# Editing a minibinder against a tripartite tricarboxylate transporter family receptor

The target is a tripartite tricarboxylate transporter family receptor from Burkholderiales.

Target sequence: MKKTILGASLALASLGAAAETFPSQPMTLIVPYTAGGSSDALARALGKAIAKNTGASIVVENRPGGSTVIGAQALLGKPADGYTVMLTAASFVINPYLLNQLPYDSVKDFQPVAQLATNPHVLVVGPKVPAGDLKAFLAWAREQGDKATFSSFGNGSSGHLGFEMLKKQAGLAMMHVPYKGSAPATMAVLSGEVDATLGDVGVVAPHIQAGKLRALAVAGNARTPALPDVPTFAEAGLPGFESQTWMGLLTRACSA

Starting binder: DEELLEMMLELMDLQSHMNFLAQVIEADPNSEEAKEFKEILRGLYVEFQELKAKYIELYAKNQ

Here is the predicted structure of the unmutated complex.
């Protein structure tokens, strides 16, 4: 086993010594959260795991503020050489759609290094909602005002926050009805007790596949494999909406 | 309201961090790394609940 690894390493050294020397200097991990908090502890534990697996020295820089904008700006101030990465989460992918102006282009100025987690939301509607697509749903919901309802698995949950962002961007006044978990929140839509929910793909997909829930759109820049027939919000007519839990590592993109 | 938007974005980030750690712990629950991750996850949960309570209070005031 080790002889095979040694032989492959010698061949790689012959073809690309630079590849064998990366990382050849300390790496910087930009953490857009306050030092000493639990998100900082997560970032430092992740950095320790990277150091263990790569042999790299990892230096953490805390750059909190602006819903990760300050950290992103700090990353853009570093060389585009792969030795500086930033920990990102949902706010980085959502910011372009909620903040008036960003001092950078979230797509063009950064290069993904790793996608650590993603969980896009899916808009689903109940049997009493007279809409077959997103456009019809938005028109119907605007007419209903606060008589239309949506469920979540609790106040401040990702589904609640995601739906509030949808309401803001699409001009809706739908009333929030919190439940004590994803299952009861989903069942409330199934039964017609509430009109809609913005749910996690993993929770709602079995019901959609069984024909018991209607999915109108999925968040993200691509359809989810679990629901290949469900359009993205952009495909369905709302290209300015993003709602998902997300975690990843980014680096500064090289200028084209 | 800028304060509410900032709180919403912070809550989404905390949720993302908790979701990541939950997945990593479930994948290898008996590793030495999982012990540290469980402690961090508990801290994230406390911070999430505290911020959520503040968000709910501010949201109610803005109704």
């Amino acid at each position: 086993m080790k002889k095979t690894i040694l032989g492959a390493s010698l061949a790689l050294a012959s073809l690309g010594a630079a590849a064998e020397t990366f990382p050849s200097q300390p790496m910087t991990l930009i953490v857009p959260y306050t030092a000493g908090g639990s998100s900082d502890a997560l970032a430092r534990a992740l950095g320790k795991a990277i150091a263990k697996n790569t042999g790299a020295s990892i230096v953490v820089e805390n750059r909190p503020g602006g819903s990760t904008v300050i950290g992103a700006q700090a990353l853009l101030g570093k060389p585009a050489d792969g030795y500086t990465v930033m920990l990102t989460a949902a706010s980085f992918v959502i910011n372009p759609y909620l903040l008036n102006q960003l001092p950078y282009d979230s797509v063009k100025d950064f290069q993904p290094v790793a996608q650590l987690a993603t969980n896009p939301h899916v808009l689903v509607v109940g049997p009493k909602v007279p809409a077959g697509d997103l456009k019809a749903f938005l028109a119907w919901a605007r007419e209903q005002g606060d008589k239309a309802t949506f469920s979540s698995f609790g106040n401040g949950s990702s589904g609640h926050l995601g739906f509030e962002m949808l309401k803001k961007q699409a001009g809706l006044a739908m009333m929030h009805v919190p439940y004590k978990g994803s299952a009861p929140a989903t069942m409330a839509v199934l039964s017609g007790e509430v009109d809609a929910t913005l749910g996690d793909v993993g929770v709602v997909a079995p019901h959609i596949q069984a024909g018991k829930l209607r999915a109108l759109a999925v968040a993200g820049n691509a359809r989810t494999p679990a629901l290949p027939d469900v359009p993205t919000f952009a495909e369905a007519g709302l290209p300015g909406f993003e709602s998902q839990t997300w975690m990843g590592l980014l680096t500064r993109a090289c200028s084209a | 309201d800028e304060e509410l938007l900032e709180m919403m974005l912070e809550l989404m980030d905390l949720q993302s961090h908790m979701n990541f750690l939950a997945q990593v712990i479930e994948a290898d629950p008996n590793s030495e790394e999982a012990k540290e991750f469980k402690e961090i996850l508990r801290g994230l949960y406390v911070e999430f609940q505290e911020l959520k309570a503040k968000y709910i209070e501010l949201y109610a005031k803005n109704q």

Every structure and binding outcome here comes from prediction rather than measurement.

## Glu33→Lys/Glu36→Asp/Glu47→Ser/Phe48→Tyr

Against the reference (the best design so far, here the starting binder), this candidate loses heavily on predicted affinity. Binder Glu33 and Glu36 form salt bridges with target Lys52 and Lys48, and neither the reversed charge nor the shorter acid keeps its bridge. Ser47 retains only part of Glu47's hold on target Ser38. A new hydrogen bond from Tyr48 to the backbone of target Gly156 apparently cannot compensate.

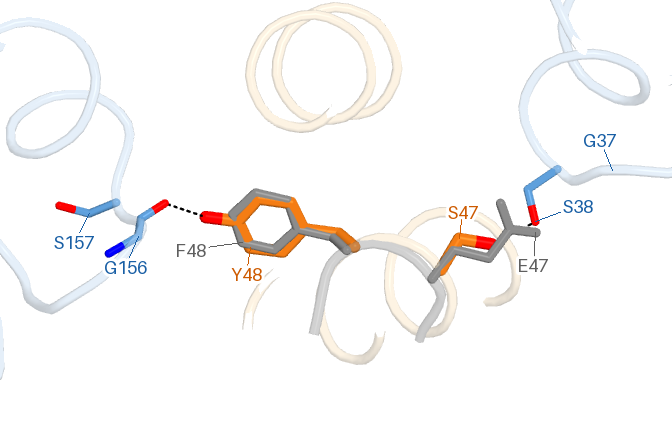
Glu47→Ser and Phe48→Tyr near target Ser38 and Gly156, with old side chains gray, new ones orange and target residues blue. Each close-up shows one of several predicted models, with close polar atoms joined by dashes; some don't hold up in repeat predictions, and the text doesn't count them.

## Leu9→Val/Leu21→Phe/Glu33→Ala/Ile40→Gly

In this binder, these edits sharply reduce predicted binding. No reliable pose emerges, so only the old contacts can guide us. Binder Leu9 rests on target Ser67, Ser91 and Ile94, while Leu21 and Ile40 both cover target Leu42. Valine offers less surface, glycine removes a side chain and tends to weaken helices, and Ala33 cannot form a salt bridge.

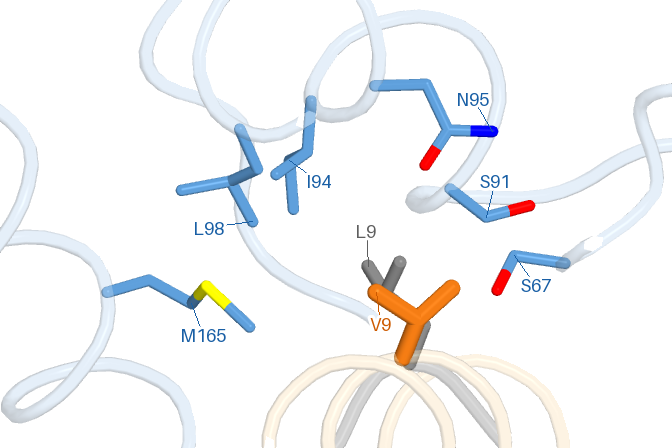
Leu9→Val beside target Ser67, Ser91 and Ile94.

## Leu44→Phe/Glu47→Ala

Predicted affinity for Leu44→Phe/Glu47→Ala is severely compromised. On the binder's second helix, Phe44 extends its packing from target Ser38 to Ser39 and Leu42. However, Ala47 gives up the glutamate's hydrogen bonds to target Ser38, and binder His17 loses its bond to target Tyr33. The added packing seems a poor trade for those polar contacts.

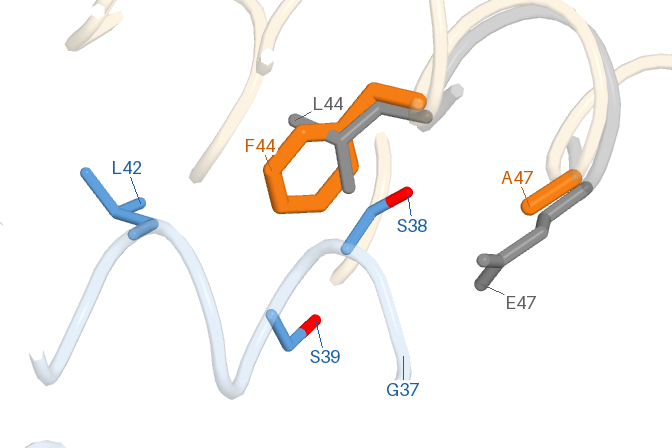
Leu44→Phe and Glu47→Ala near target Ser38, Ser39 and Leu42.

## Ser16→Ile/His17→Phe

Per the model, Ser16→Ile/His17→Phe probably boosts affinity for the target, and it becomes the reference. Both positions lie on the binder's first helix. Ile16 exchanges a hydrogen bond to the backbone of target Trp246 for packing across strand residues 117–119 and 245–247. Phe17 surrenders histidine's bonds to target Tyr33 and Ser39, but keeps touching Tyr33, Leu42 and Met247 and reaches Leu87 and Ala89.

This largely nonpolar pocket plausibly suits phenylalanine, although the edits are not tested separately. The pose also shifts, taking binder Leu11 and Met12 off target Leu161.

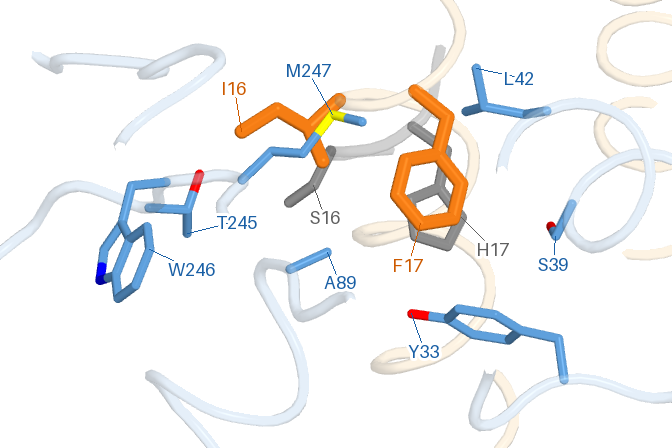
His17→Phe and Ser16→Ile among target Tyr33, Leu42, Trp246 and Met247.

## Leu9→Ile/Ile16→Phe/Asn19→Tyr/Phe37→Leu

Relative to the new reference, this candidate is expected to reduce binding. Binder Phe16 touches the same residues as isoleucine, and Tyr19 adds contact with target Asn119. Meanwhile, Ile9 trades target Ile94 for Ser67, and Leu37 leaves target Met1 and only grazes Ala45. Weaker nonpolar packing at those positions may outweigh the gain.

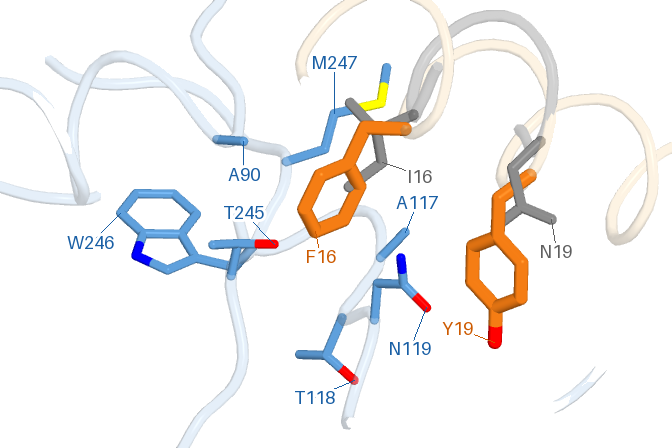
Ile16→Phe and Asn19→Tyr beside target Asn119, Thr245 and Trp246.

## Met8→Ile/Gln15→Phe/Phe17→Ser/Phe20→Trp

Against the reference, this candidate loses badly on predicted affinity. Its placement is too uncertain to read new contacts. Serine would leave binder Phe17's pocket mostly empty, while tryptophan might crowd Phe20's site among target Leu42, Leu116 and Met247. Effects of the other edits cannot be separated.

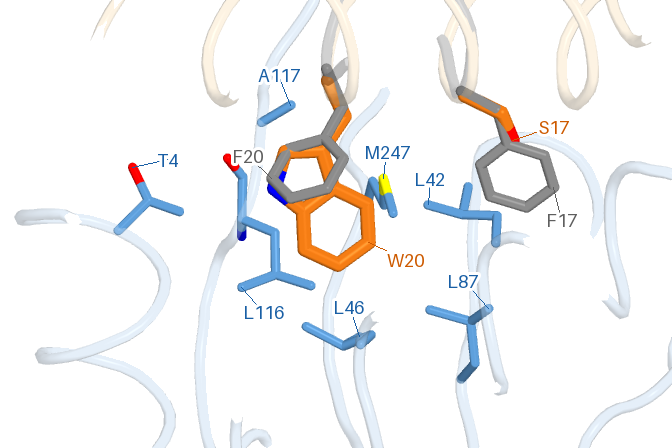
Phe20→Trp and Phe17→Ser, overlaid on the reference pose near target Leu42, Leu116 and Met247.

## Leu5→Tyr/Asp13→Glu/Gln15→Tyr/Glu33→Gln

In this binder, these edits greatly reduce modelled binding. Binder Asp13 hydrogen-bonds to target Tyr33, Ser91 and the backbone of Ala90 and Ser91. Glutamate keeps the charge but loses the Tyr33 and Ala90 bonds, suggesting that length matters here. Neutral Gln33 also drops the salt bridge to target Lys52. Binder Tyr5 stays on target Leu98, and Tyr15 picks up target Asn119.

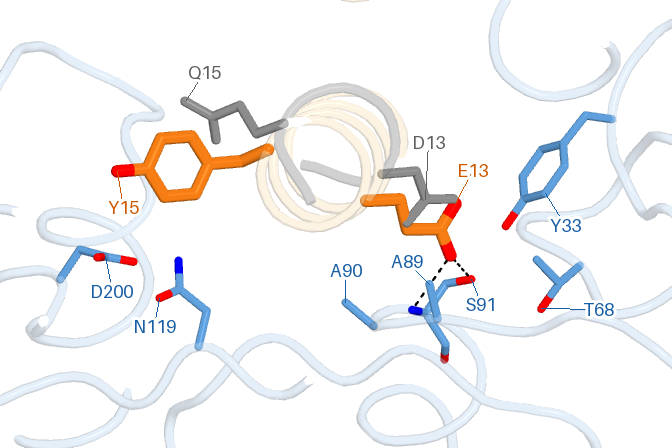
Asp13→Glu and Gln15→Tyr near target Tyr33, Ala90, Ser91 and Asn119.

## Met8→Val/Asp13→Pro/Glu33→Met/Tyr55→Val

Computed affinity for this candidate is badly compromised. The model cannot settle on a pose. Proline would remove binder Asp13's side-chain hydrogen bonds and, lacking a backbone NH, disturb the first helix. Met33 cannot pair with target Lys52, and both valines are less comfortable in helices than the residues they replace.

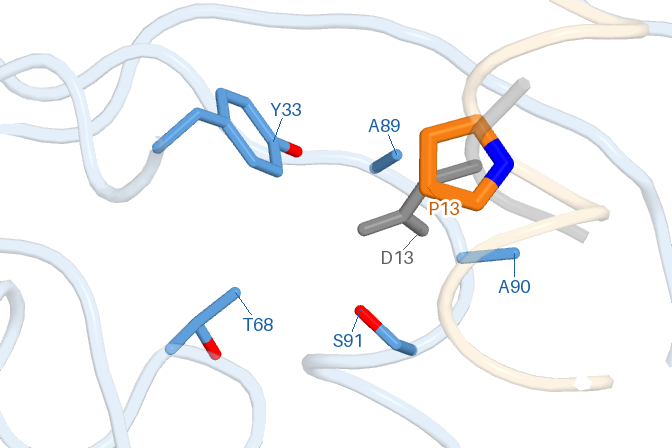
Asp13→Pro beside target Tyr33, Ala90 and Ser91.

## Leu21→Phe/Glu47→Leu

Per the model, Leu21→Phe/Glu47→Leu probably lowers affinity a great deal. Binder position 21 moves from target Leu42 to Ala45, Leu46 and Ala49. Leu47 touches target Ala35 but cannot reproduce the hydrogen bonds to Ser38. Some contacts appear elsewhere, yet binder Asp13 loses its bond to target Tyr33 and its packing on Ala89 and Ser91. Loosening both polar anchors may explain the drop.

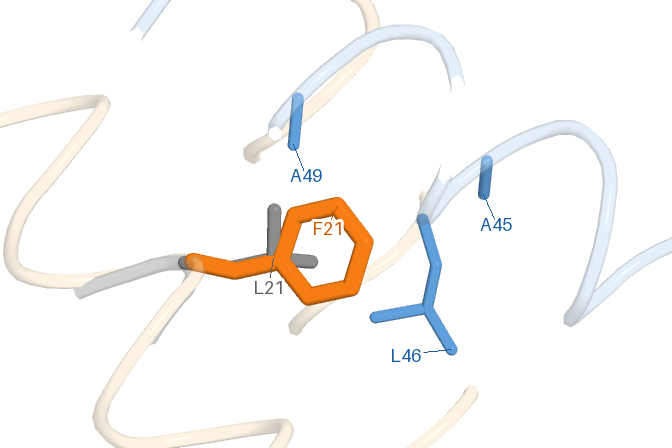
Leu21→Phe near target Ala45, Leu46 and Ala49, with the reference overlaid on the new pose.

## Leu5→Glu/Met8→Leu/Leu9→Gly/Leu21→Met

This candidate's predicted effect on binding, relative to the reference, is to reduce it. Binder Gly9 makes a backbone hydrogen bond to target Ser91 but abandons leucine's packing on Ile94 and Leu98, a plausible cost. Leu8 finds no lasting partner, while Glu5 and Met21 keep their predecessors' contacts. The pose shifts, and binder Glu36 loses its bridge to target Lys48.

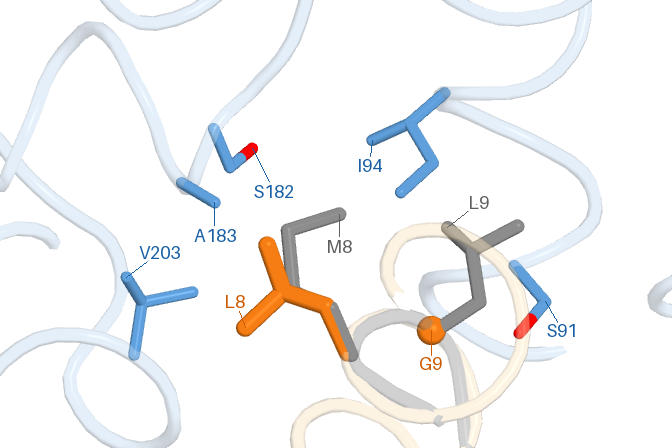
Leu9→Gly and Met8→Leu with target Ser91 and Ile94, the reference overlaid on the new pose.

## Leu9→Tyr/Asp28→Tyr

Against the reference, Leu9→Tyr/Asp28→Tyr loses on predicted affinity. Binder Tyr9 still reaches target Ile94 and Leu98 but swaps Ser91 for Ser67, and binder Asp13 also stops packing on that Ser91. In the binder's loop, Tyr28 forfeits a salt bridge with target Lys2. Either the bulkier ring at 9 or the missing charge could be responsible.

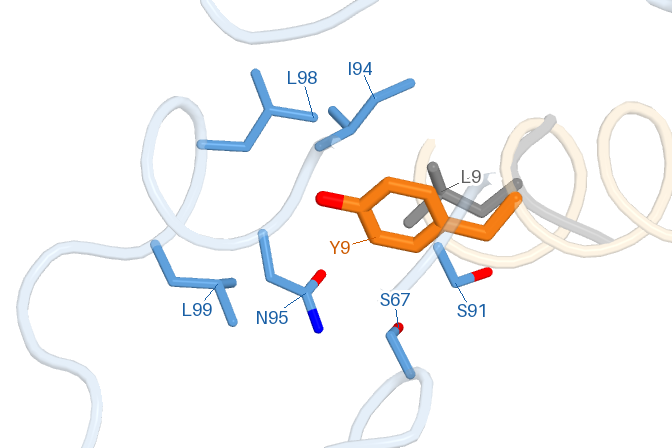
Leu9→Tyr near target Ser67, Ile94 and Leu98, with the reference overlaid on the new pose.

## Phe17→Glu/Tyr55→His

In this binder, Phe17→Glu/Tyr55→His strongly reduces predicted binding. Binder Glu17 hydrogen-bonds to target Tyr33 and Ser39, as histidine once did, but loses Leu87, Ala89 and Met247. Binder Asp13 also loses its bond to target Tyr33. Position 55 only brushes target Asn155 before and after, so the likelier cause is burying a charge in a largely nonpolar pocket.

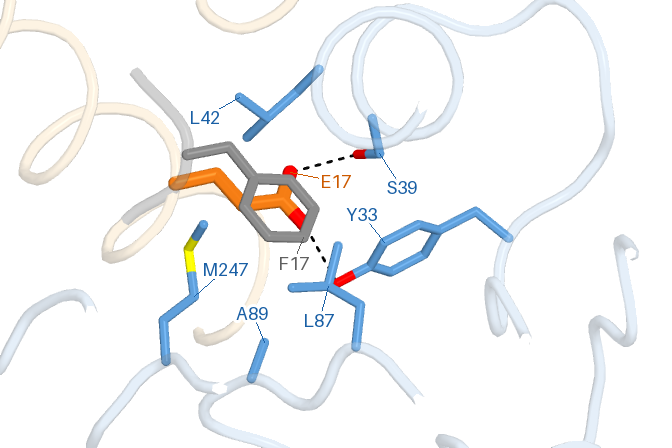
Phe17→Glu among target Tyr33, Ser39, Leu87 and Met247.

## Asp13→Ile/Ile16→Asn/Phe17→Gln/Glu47→Leu

Expected affinity for this candidate is severely compromised, and no dependable pose is found. Nonpolar side chains replace binder Asp13 and Glu47, which hydrogen-bond to target Ser91 and Ser38 respectively. Polar ones replace Ile16 and Phe17, which pack on target Met247. Any of these reversals might contribute.

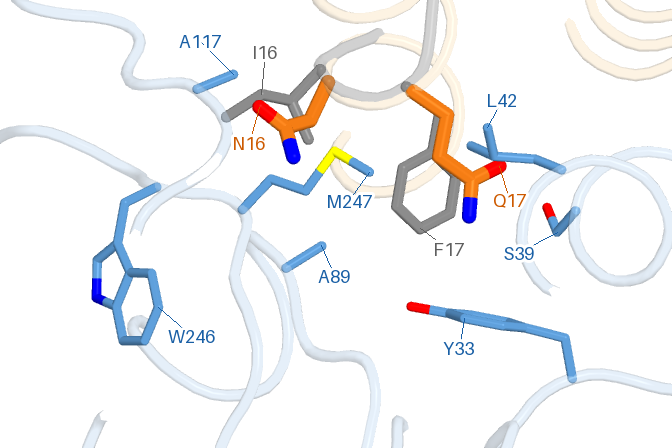
Ile16→Asn and Phe17→Gln, overlaid on the reference pose near target Tyr33, Trp246 and Met247.

## Asp13→Ser/Glu36→Ser/Ile40→Pro/Lys52→Gln

Per the model, these edits probably lower affinity drastically. The binder has no convincing placement. Serine is unlikely to span Asp13's hydrogen-bond network or replace Glu36's bridge to target Lys48. Pro40 could kink the second helix where it meets target Ala41 and Leu42. Binder Lys52 has no stable contact to lose.

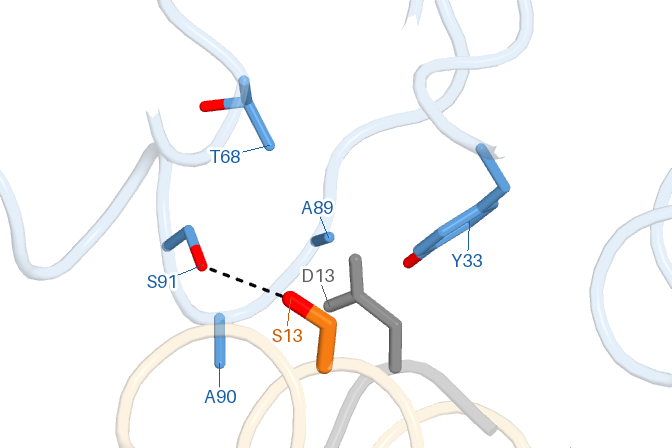
Asp13→Ser beside target Tyr33, Ala90 and Ser91.

## Leu14→Pro/Phe37→Ile

What Leu14→Pro/Phe37→Ile does to predicted binding is reduce it steeply, leaving no trustworthy pose. Binder Leu14 hardly meets target Ser39, but proline here could distort the helix carrying Asp13 and Phe17. Ile37 also removes the ring that lies against target Met1 and Ala45.

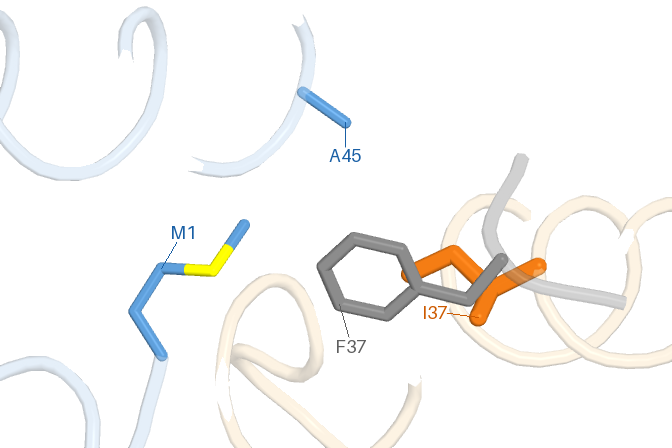
Phe37→Ile, overlaid on the reference pose near target Met1 and Ala45.

## Asp13→Glu/Phe17→Ala/Asn19→Ala/Phe20→Met

Against the reference, this candidate loses by a wide margin on computed affinity. Its pose is unresolved. Binder Phe17 and Phe20 both press on target Leu42 and Met247, and removing both rings probably leaves that surface poorly filled. Glu13 may again fit its polar site less well than aspartate.

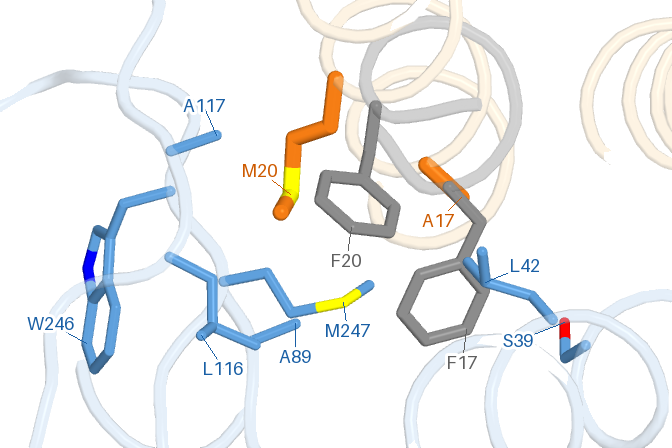
Phe20→Met and Phe17→Ala near target Leu42, Leu116 and Met247.

## Leu9→Asn/Phe20→Arg

In this binder, Leu9→Asn/Phe20→Arg greatly reduces expected binding, and the model offers no credible pose. Binder Asn9 would face nonpolar target Ile94 and Leu98, while Arg20 would bring a charge to target Leu42, Leu116 and Met247. Both likely pay to shed water without finding enough polar partners.

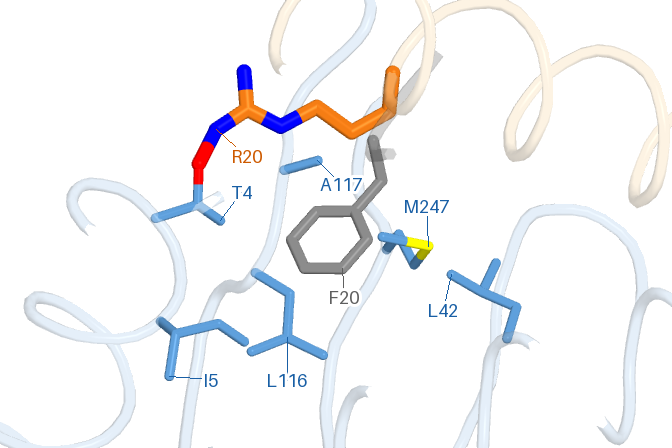
Phe20→Arg near target Leu42, Leu116 and Met247.

## Gln15→Asp/Ile16→Ser/Asn19→Tyr/Ile56→Phe

Predicted affinity for this candidate is improved, and it becomes the reference. Binder positions 15, 19 and 56 previously have no lasting contacts. Now Asp15 hydrogen-bonds to target Ser158, Tyr19 lies on target Ala117, Asn119 and Thr245, and Phe56 covers target Asn155, Gly156 and His160. Ser16 gives up isoleucine's packing and restores the bond to the backbone of target Trp246. Binder Leu11 and Met12 return to target Leu161.

No single edit can take the credit. Tyr19 also appears in a losing candidate, beside Phe16, so it may benefit from a smaller neighbor.

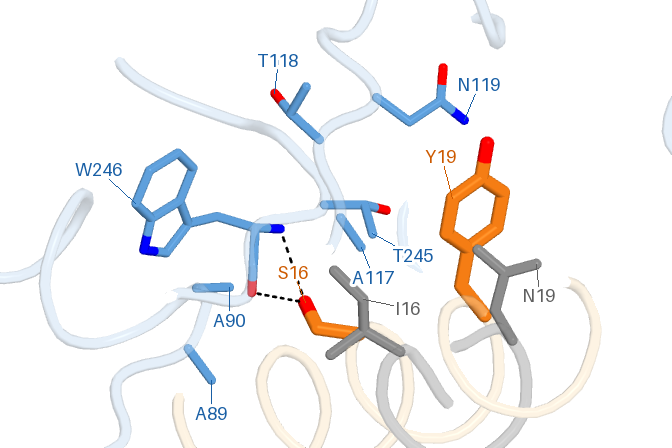
Ile16→Ser and Asn19→Tyr near target Ala117, Asn119, Thr245 and Trp246.

## The resulting design

This last candidate is the best overall. It carries Gln15→Asp/His17→Phe/Asn19→Tyr/Ile56→Phe relative to the start, with a confidently modelled interface and much stronger predicted binding.

Final binder: DEELLEMMLELMDLDSFMYFLAQVIEADPNSEEAKEFKEILRGLYVEFQELKAKYFELYAKNQ

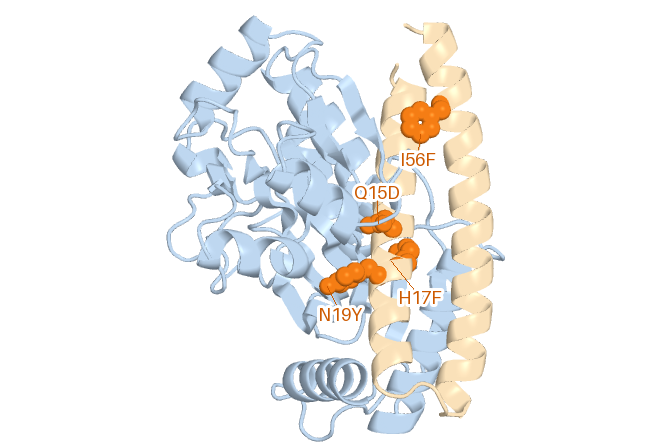
The final complex, with the target pale blue, the binder pale orange and side chains that differ from the start as orange spheres.

## What this target wants from a binder

The predictions favor a nonpolar center, with binder Phe17 and Phe20 over target Leu42 and Met247, supported by Leu21 and Ile40. They also favor leucine at binder position 9, against target Ile94, and phenylalanine at 37.

Around this center, they favor acids of the right length: binder Asp13 at target Tyr33, Ala90 and Ser91, and binder Glu47 at target Ser38. Binder Asp28, Glu33 and Glu36 pair with target Lys2, Lys52 and Lys48, respectively. Binder Asp15, Ser16, Tyr19 and Phe56 are favored as a set, although isoleucine at 16 also features in an improved design.

The predictions argue against small or charged residues at binder positions 17 and 20, replacing the anchoring acids, and putting proline or glycine into the contacting helices. Because every candidate combines edits, these preferences are inferences from combinations.